Reading a series of minibinder variants against a bacterial four helix bundle protein

The starting design is an 84-residue helical minibinder that lays its first helix against the target, a four helix bundle protein from bacteria. All structures here are predicted, and every verdict on binding is computed from them rather than measured.

Target sequence: MLASSGFQDLVCWQKSRELTRTIYQLTQRPPVARDFGFCGQIQRASTSVMSNIAEGFERGGRAEFTQFLVVSKASLAEVYSLLYVGLDAGYFSPQQFDDMEQQIEEIARIVGGLRASVARQRDNQKKGAKDSALGPQSSHLEPGGSP

Starting design: GLREHIFAFSRGHLAVREAAARSPRGKYLKRALDSISDEEGAPVPTAELEGLTIRELEILRNFAAAAQNRNSYDSLQRLLERKR

The two are predicted to dock like this:
Amino acid sequence: MLASSGFQDLVCWQKSRELTRTIYQLTQRPPVARDFGFCGQIQRASTSVMSNIAEGFERGGRAEFTQFLVVSKASLAEVYSLLYVGLDAGYFSPQQFDDMEQQIEEIARIVGGLRASVARQRDNQKKGAKDSALGPQSSHLEPGGSP
Amino acid sequence: GLREHIFAFSRGHLAVREAAARSPRGKYLKRALDSISDEEGAPVPTAELEGLTIRELEILRNFAAAAQNRNSYDSLQRLLERKR
């Protein structure tokens, strides 16, 4: 397989893939596998987290990317809500619930931080070159300045 | 541009996670990672960072820069200046 420099290298996508793998593994076993509605909902929501990250990345615009990340976080919230259904129906053990909850919280922080980072950079570029820049030695200070 | 920004964010995040895994103060590195990643950009609490090494603080500052988190970057830079 050829090496790729794409959305596959993003930590948020990689962590979302791990969560999706867990969800498919847990929902392909009886009795949960027979609940087609639940399985369909949670599987679609988890794959949507991944697909929105990938699509936002490929579209290439800062505003579009941040919008796709917002939708990705919304899909994460849907997975989280469905975890409670799975817990209450006896489909997930408390330990499985806790593990997936931790994965969701981590993904949400990474996605939210990346979205905010890109949004902050977009705002700086929109304001023009003021004195502000980020970096160890670099030109990130208050708004503005050259890159 | 945007692609470089996104990749820098991911590399910085990984670098902090790797440092946390090998550090006796790894839980403080992980908390700092989460704080810098926070959508609201809340500053990293400096009291929890006082025990980190210069190298660990540099890794966090580099991630704060990649994340465009000005408050965390400034707090970490001030700590680094005090330790030198």
């Amino acid at each position: 397989m050829l090496a790729s420099s794409g959305f596959q290298d993003l930590v948020c996508w990689q962590k979302s893939r791990e969560l999706t793998r867990t969800i498919y593994q847990l929902t392909q076993r009886p009795p949960v596998a027979r609940d087609f509605g639940f399985c369909g909902q949670i599987q679609r929501a988890s794959t949507s987290v991944m697909s929105n990250i990938a699509e936002g990345f490929e579209r290439g615009g800062r505003a579009e990317f941040t919008q796709f990340l917002v939708v990705s976080k919304a899909s994460l919230a849907e997975v989280y809500s469905l975890l409670y259904v799975g817990l209450d129906a006896g489909y997930f053990s408390p330990q499985q619930f806790d593990d997936m909850e931790q994965q969701i919280e981590e993904i949400a922080r990474i996605v939210g931080g990346l979205r905010a980072s890109v949004a902050r950079q977009r705002d700086n570029q929109k304001k023009g070159a003021k004195d502000s820049a980020l970096g160890p030695q670099s030109s990130h200070l208050e708004p503005g300045g050259s890159p | 541009g945007l692609r470089e920004h996104i990749f820098a964010f991911s590399r910085g995040h990984l670098a902090v996670r790797e440092a946390a895994a090998r550090s006796p103060r790894g839980k403080y590195l992980k908390r700092a990672l989460d704080s810098i990643s926070d959508e609201e950009g809340a500053p990293v609490p400096t009291a929890e960072l006082e025990g980190l090494t210069i190298r660990e603080l540099e890794i966090l500052r580099n991630f704060a820069a990649a994340a465009q988190n000005r408050n965390s970057y400034d707090s970490l830079q001030r700590l680094l200046e005090r330790k030198r």

On binder helix 1, Ile6 sits among target Leu10, Phe57, Phe65 and Leu114, with Leu2, His5, Phe7, Phe9 and His13 filling out the contact face. Binder Asp34 forms a salt bridge with target Arg109, and binder Glu39 with target Lys73 and Arg115. The end of binder helix 3 and the following loop reach target Ser117, Arg120 and Leu134. Each variant is made from the running best, initially this design.

1. H5S shortens binder His5, which hydrogen bonds to target Arg62 and Ser117 and rests against Val118 and Gln121. Predicted affinity for the H5S variant stays about the same. The serine hydrogen bonds to target Gln121, which may offset the lost contacts. The replacement is not carried forward.

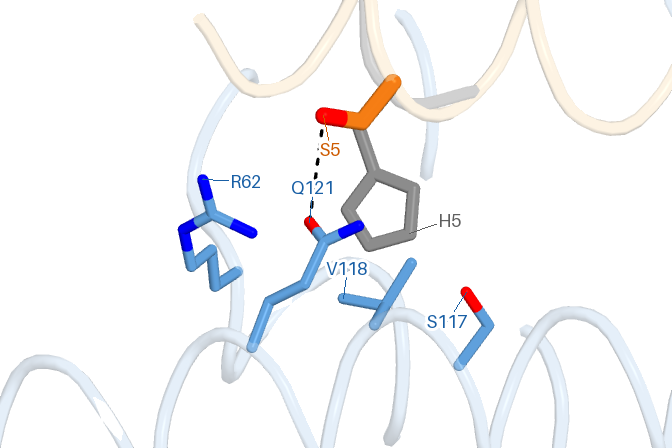
H5S is shown with the old side chain in gray, the new one in orange, and target Arg62, Ser117, Val118 and Gln121 in blue. Here and below, any dashes link polar atoms that lie close in one sampled model; the description keeps to bonds found in a majority of the models.

2. F9V replaces binder Phe9, whose ring lies over target Gly113, Leu114 and Ser117. What this does to predicted binding, relative to the running best, is reduce it. Valine reaches only Leu114, and binder Ser10 and His13 lose their packing against target Val11. Glycine leaves a hollow on a helix surface, and valine is probably too short to fill it. Phe9 stays.

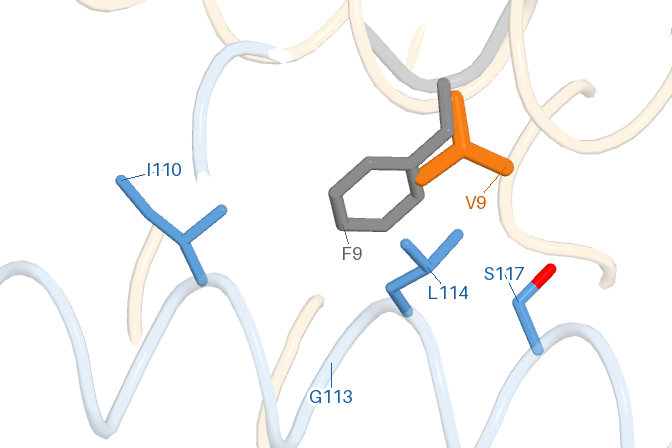
F9V is shown beside target Ile110, Gly113, Leu114 and Ser117.

3. A65S adds a hydroxyl to binder Ala65, which touches Leu134 in a target loop. Introducing A65S leaves modelled affinity roughly where it was. Serine only grazes Leu134, suggesting that this small contact contributes little. The running best is unchanged.

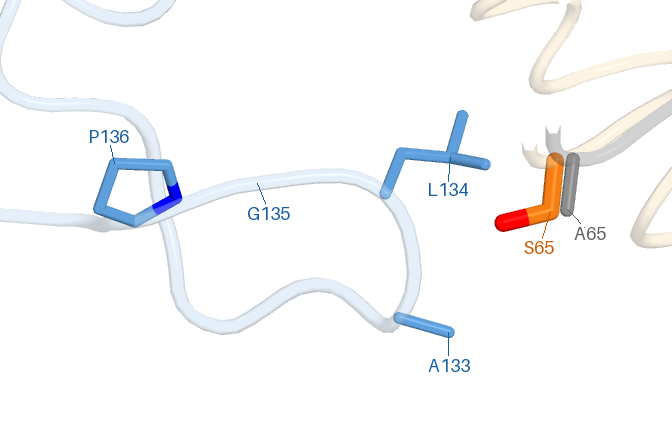
A65S is shown near target Ala133, Leu134, Gly135 and Pro136.

4. I6K puts lysine in place of binder Ile6, the residue nestled among target Leu10, Phe57, Phe65 and Leu114. The prediction places I6K far below the running best. Lysine still touches both phenylalanines and hydrogen bonds to the Phe57 backbone, but it loses both leucines. The likely cost is burying a charge in a hydrophobic pocket while filling that pocket less well. Ile6 stays.

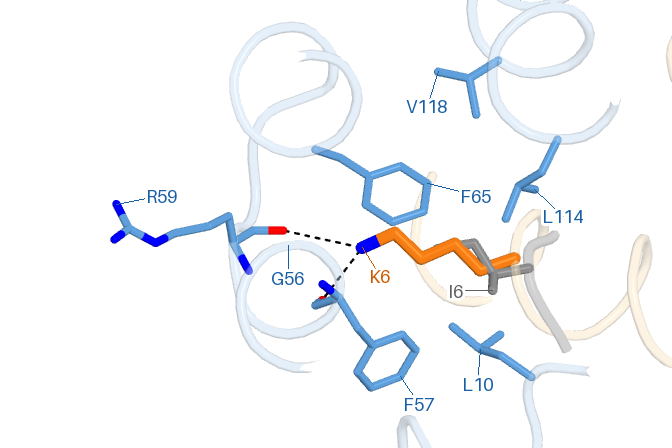
I6K is shown with target residues including Leu10, Phe57, Phe65 and Leu114.

5. F7L trims binder Phe7, which spreads across target Ser5, Gly6, Asp9, Leu10 and Phe57. Our model suggests that F7L hardly affects recognition of the target. Leucine keeps only the Phe57 contact, while hydrogen bonds appear elsewhere, including one from binder Arg3 to the target Ser5 backbone. These bonds and the remaining hydrophobic contact may make up for the ring. F7L is not retained.

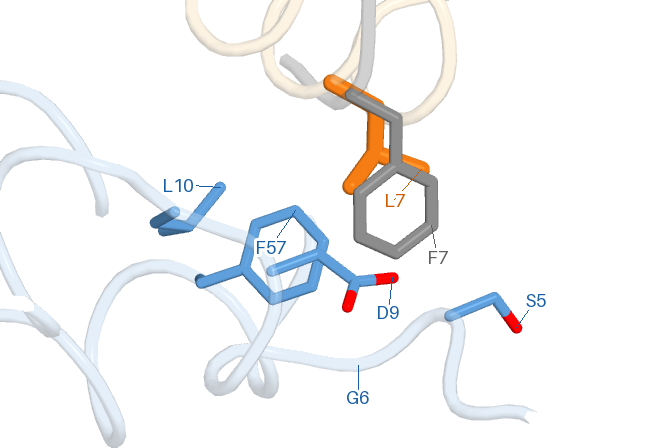
F7L is shown against target Ser5, Gly6, Asp9, Leu10 and Phe57.

6. Q68N shortens binder Gln68, a loop residue lying against target Ser117, Arg120 and Gln121. Assuming the binder acquires Q68N, the complex is expected to be about as stable as before. Asparagine still meets Ser117 and its backbone hydrogen bonds to Arg120, so the extra length of glutamine seems dispensable. The starting design remains the running best.

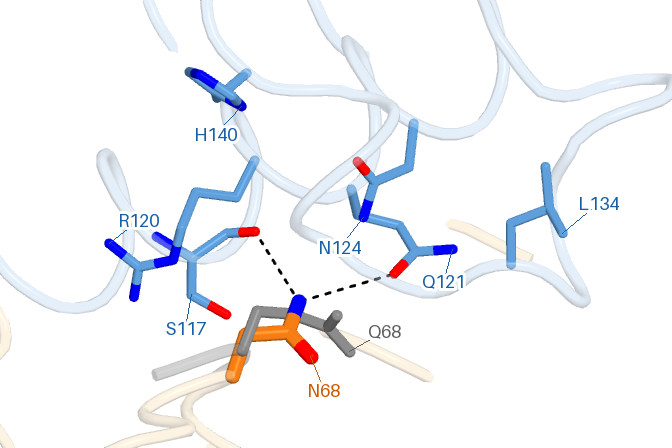
Q68N is shown with target residues including Ser117, Arg120, Gln121 and Asn124.

7. A66N and R70I come together. Binder Ala66 hydrogen bonds through its backbone to target Ser117, while binder Arg70, on helix 4, only brushes target Ser132, Ala133 and Leu134. Predicted affinity for this variant goes down sharply. Neither new residue holds a steady contact, and the binder shifts, losing the salt bridge from its Glu39 to target Lys73 and the backbone bond from its Ser37 to target Gly113. Asparagine may not fit where alanine approaches so closely, but the effects of the two replacements cannot be separated. Both are dropped.

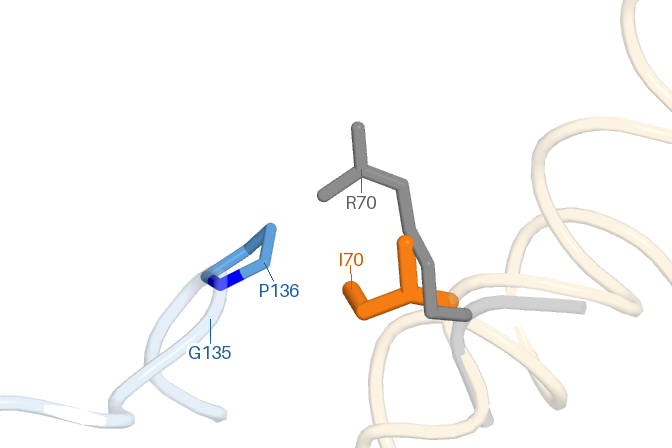
R70I is shown near target Gly135 and Pro136, with the old binder laid onto the new pose.

8. H13Y enlarges binder His13, which lies against target Val11 and Ile110. What H13Y does to computed binding is improve it. Tyrosine keeps both contacts and adds a hydrogen bond to target Glu106, and binder Leu14 now touches Val11 too. The longer ring plausibly covers the hydrophobic pair while delivering its hydroxyl to the acid. Elsewhere, binder Glu39 trades its salt bridge with target Arg115 for a backbone bond to Arg120, and binder Ser37 loses its bond to target Gly113. H13Y becomes part of the running best.

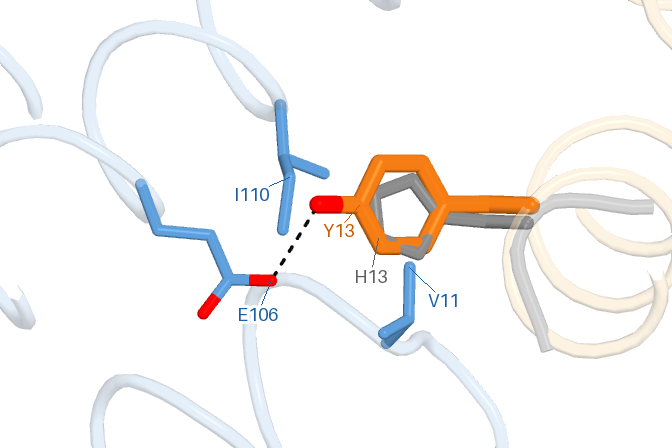
H13Y is shown with target Val11, Glu106 and Ile110.

9. H5W and F9I change neighboring turns of binder helix 1, where His5 contacts target Arg62, Ser117, Val118 and Gln121, and Phe9 covers target Gly113, Leu114 and Ser117. Introducing the pair greatly lowers predicted affinity. The binder can no longer be placed reliably, so there are no new contacts to interpret. Crowding by tryptophan and loss of the flat phenyl ring are both possible causes, but neither is isolated here. Neither replacement is kept.

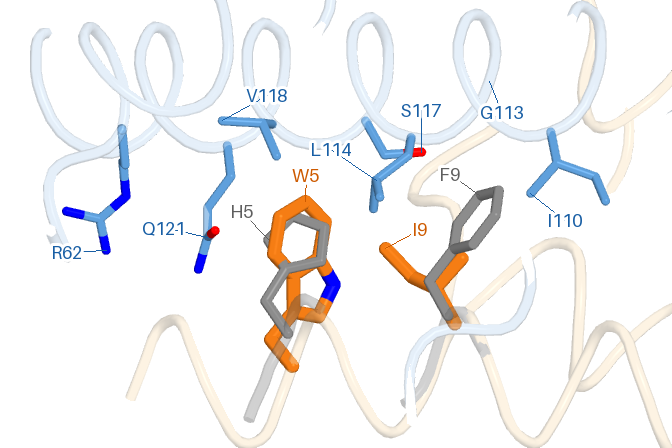
H5W and F9I are shown with target residues including Arg62, Gly113, Leu114, Ser117 and Gln121.

10. E39A removes the charge of binder Glu39, which now pairs with target Lys73, touches Gly112 and Ala116, and bonds through its backbone to Arg120. The prediction places E39A about level with the running best. Alanine makes only glancing contact. An exposed salt bridge often gains little over the same charges in water, which may explain the tolerance. Glu39 stays.

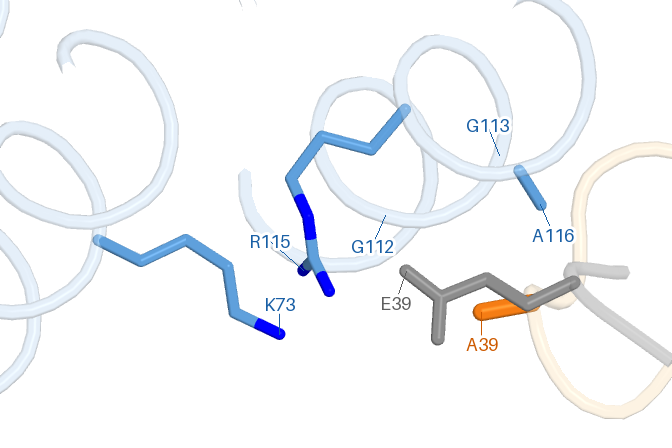
E39A is shown near target Lys73, Gly112, Gly113, Arg115 and Ala116.

11. F7N puts a small amide where binder Phe7 covers target Ser5, Gly6, Asp9, Leu10 and Phe57. Our model suggests that F7N hinders recognition of the target. Asparagine scarcely reaches Asp9, Leu10 and Phe57. Since the tolerated leucine holds on to Phe57, losing that packing is a reasonable explanation. F7N is set aside.

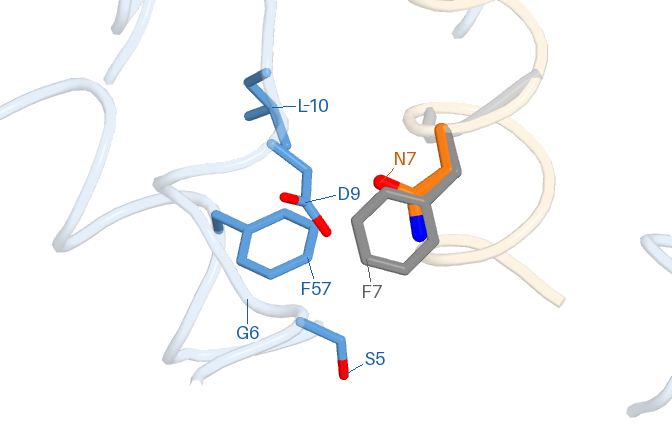
F7N is shown beside target Ser5, Gly6, Asp9, Leu10 and Phe57.

12. S10L replaces binder Ser10, which touches target Leu10 and Val11 and hydrogen bonds to the Val11 backbone. With S10L in the binder, the modelled complex is about as stable as before. Leucine contacts the same pair without the hydrogen bond, while binder Ile6 loses target Leu10 and binder Tyr13 loses target Val11. The added bulk appears to come at its neighbors' expense. The serine stays.

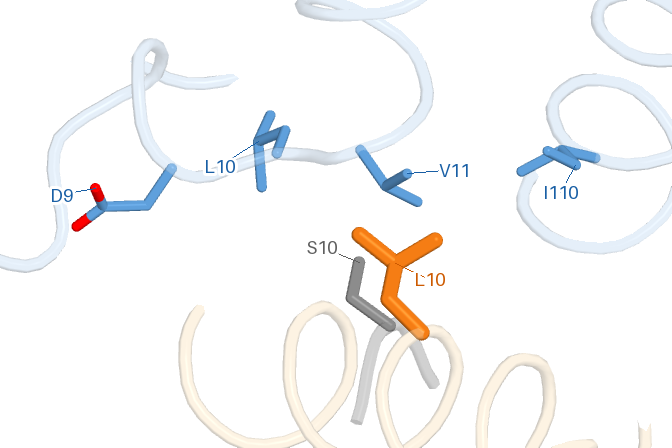
S10L is shown with target Asp9, Leu10, Val11 and Ile110.

13. F9Y adds a hydroxyl to the binder ring lying over target Gly113, Leu114 and Ser117. Predicted affinity for the F9Y variant is essentially unchanged. Tyrosine preserves those contacts and hydrogen bonds to the Leu114 backbone. The ring probably does most of the work, with the new bond only repaying the cost of taking a hydroxyl out of water. Phe9 is kept.

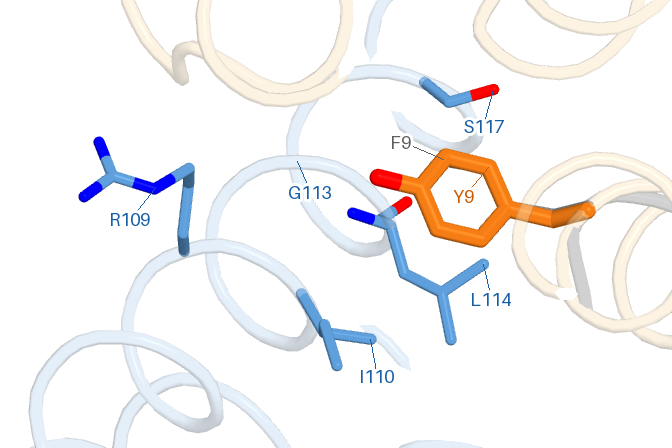
F9Y is shown against target Arg109, Ile110, Gly113, Leu114 and Ser117.

14. F9V returns, now alongside binder Tyr13, again taking the ring off target Gly113, Leu114 and Ser117. Its effect on predicted binding, relative to the running best, is to reduce it. As before, valine touches only Leu114. The same result in both backgrounds supports the idea that this surface needs a broad side chain. The running best is unchanged.

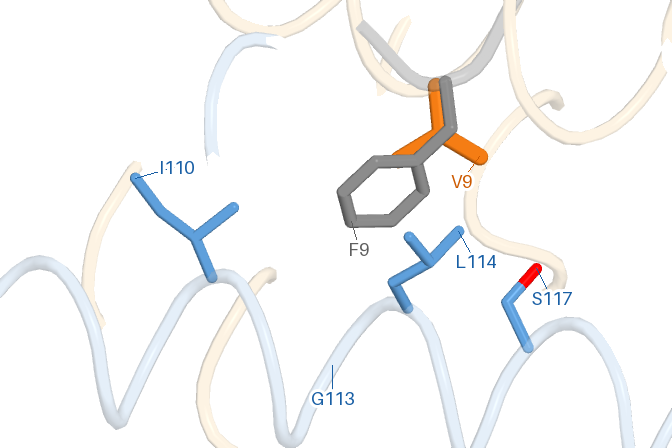
F9V is shown with target Ile110, Gly113, Leu114 and Ser117.

15. A65Y places a large ring where binder Ala65 meets target Leu134. Introducing A65Y keeps computed affinity about the same. Tyrosine gives up Leu134 and merely skims target Gly135 and Gln137, so this loop seems to offer it no pocket. The replacement is not carried forward.

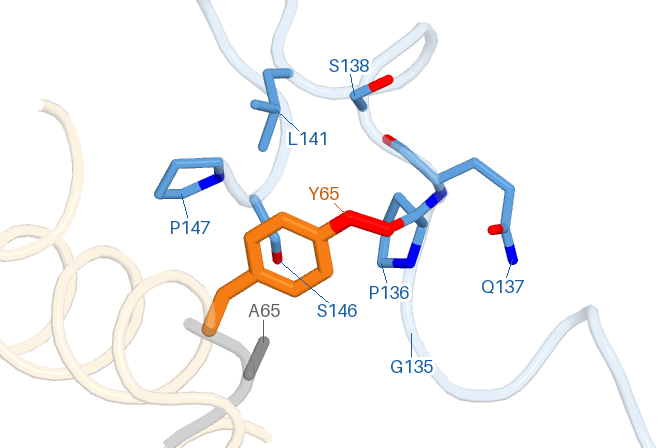
A65Y is shown near target residues including Gly135, Pro136 and Gln137.

16. R17E reverses the charge of binder Arg17, which forms a salt bridge with target Glu106 but also sits near the positive target Lys15. The prediction places R17E above the running best. Glutamate has the opposite arrangement, pairing with Lys15 while lying close to Glu106. Lys15 may be the better partner, particularly as Glu106 already has a bond from binder Tyr13, though the contacts alone do not settle this. R17E is carried forward with H13Y.

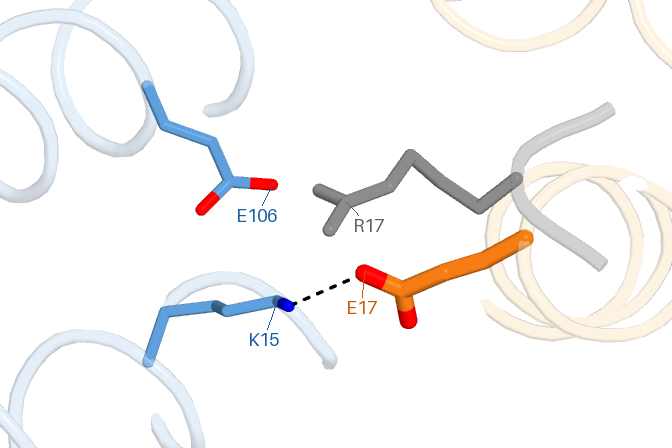
R17E is shown with target Lys15 and Glu106.

17. F7Q and S37L come together. Binder Phe7 covers target Ser5, Gly6, Asp9, Leu10 and Phe57, and binder Ser37, on helix 2, again has its backbone bond to target Gly113 in the running best. Our model suggests that the pair enhances recognition of the target. Gln7 keeps the Phe57 contact and hydrogen bonds to the Ser5 backbone, while Leu37 settles against target Arg109, Ile110 and Gly113. Leucine plausibly widens the hydrophobic interface, and glutamine reaches where asparagine does not, but neither is tested alone, so the credit goes to the pair. Both join the running best.

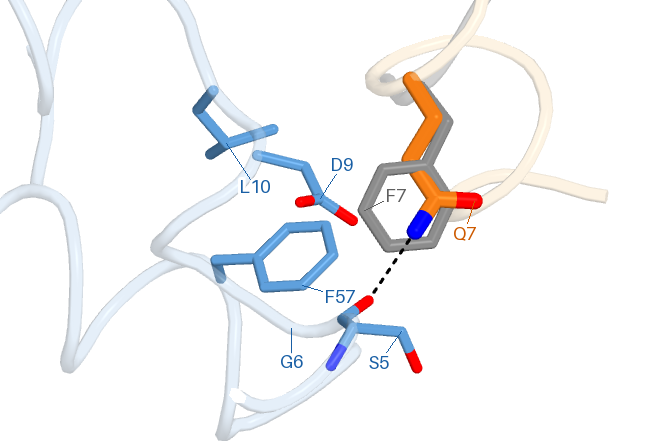
F7Q is shown beside target Ser5, Gly6, Asp9, Leu10 and Phe57.

18. A65L offers a larger hydrophobic side chain where binder Ala65 touches target Leu134. Assuming the binder acquires A65L, the complex is predicted to be about as stable as before. Leucine finds no lasting contact, in keeping with a peripheral position. Ala65 stays.

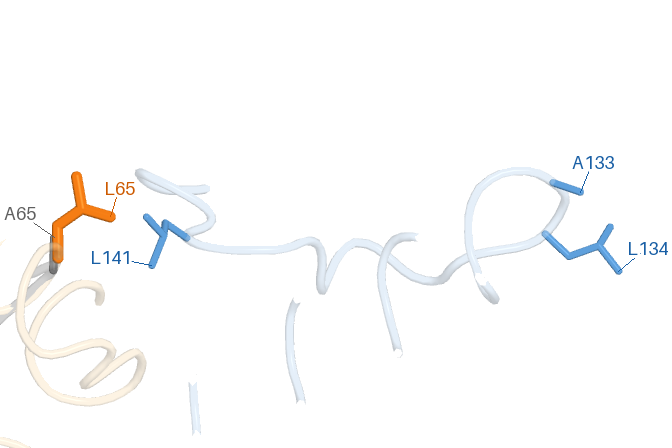
A65L is shown near target Ala133, Leu134 and Leu141.

19. G1S changes the binder's first residue, which only brushes target Gln121. Predicted affinity for the G1S variant stays about the same. Serine makes no consistent contact, probably because the chain end lies outside the main interface. It is not retained.

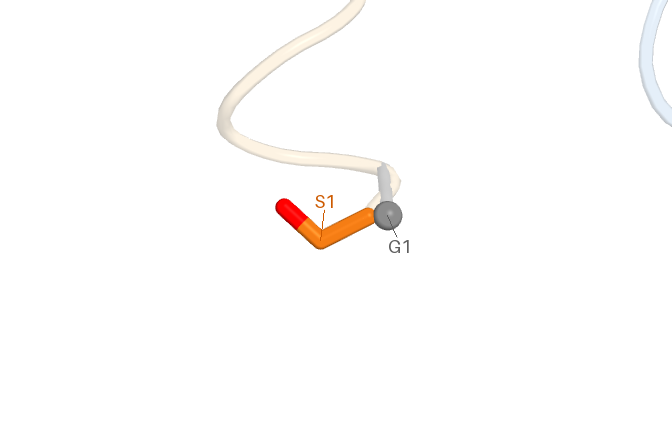
G1S is shown with no target residue close enough to be drawn.

The best design overall carries F7Q, H13Y, R17E and S37L. Its predicted binding ranks far above that of the starting design, and its interface is modelled with confidence.

Final design: GLREHIQAFSRGYLAVEEAAARSPRGKYLKRALDSILDEEGAPVPTAELEGLTIRELEILRNFAAAAQNRNSYDSLQRLLERKR

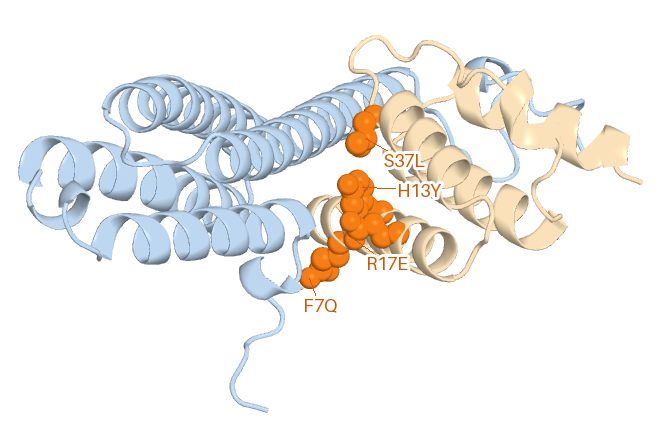
The whole final complex is shown with the target in pale blue, the binder in pale orange, and the side chains that differ from the start as orange spheres.

The predictions favor a binder whose first helix carries the interface. Position 6 suits a hydrophobic side chain, such as isoleucine, for the pocket of target Leu10, Phe57, Phe65 and Leu114. Position 9 suits phenylalanine or tyrosine over target Gly113 and Leu114. Further along, tyrosine is preferred at 13, covering target Val11 and Ile110 while reaching Glu106, and glutamate at 17, facing target Lys15. Position 7 appears to need enough reach to meet target Phe57, and glutamine there is favored in combination with leucine at 37, which adds packing around target Ile110.

Binder positions 1, 5, 10, 39, 65 and 68 tolerate the single replacements tried, without predicted gain. What the predictions argue against is a charge such as lysine at 6, a short branched residue such as valine at 9, a short polar one such as asparagine at 7, and the pairs H5W with F9I and A66N with R70I.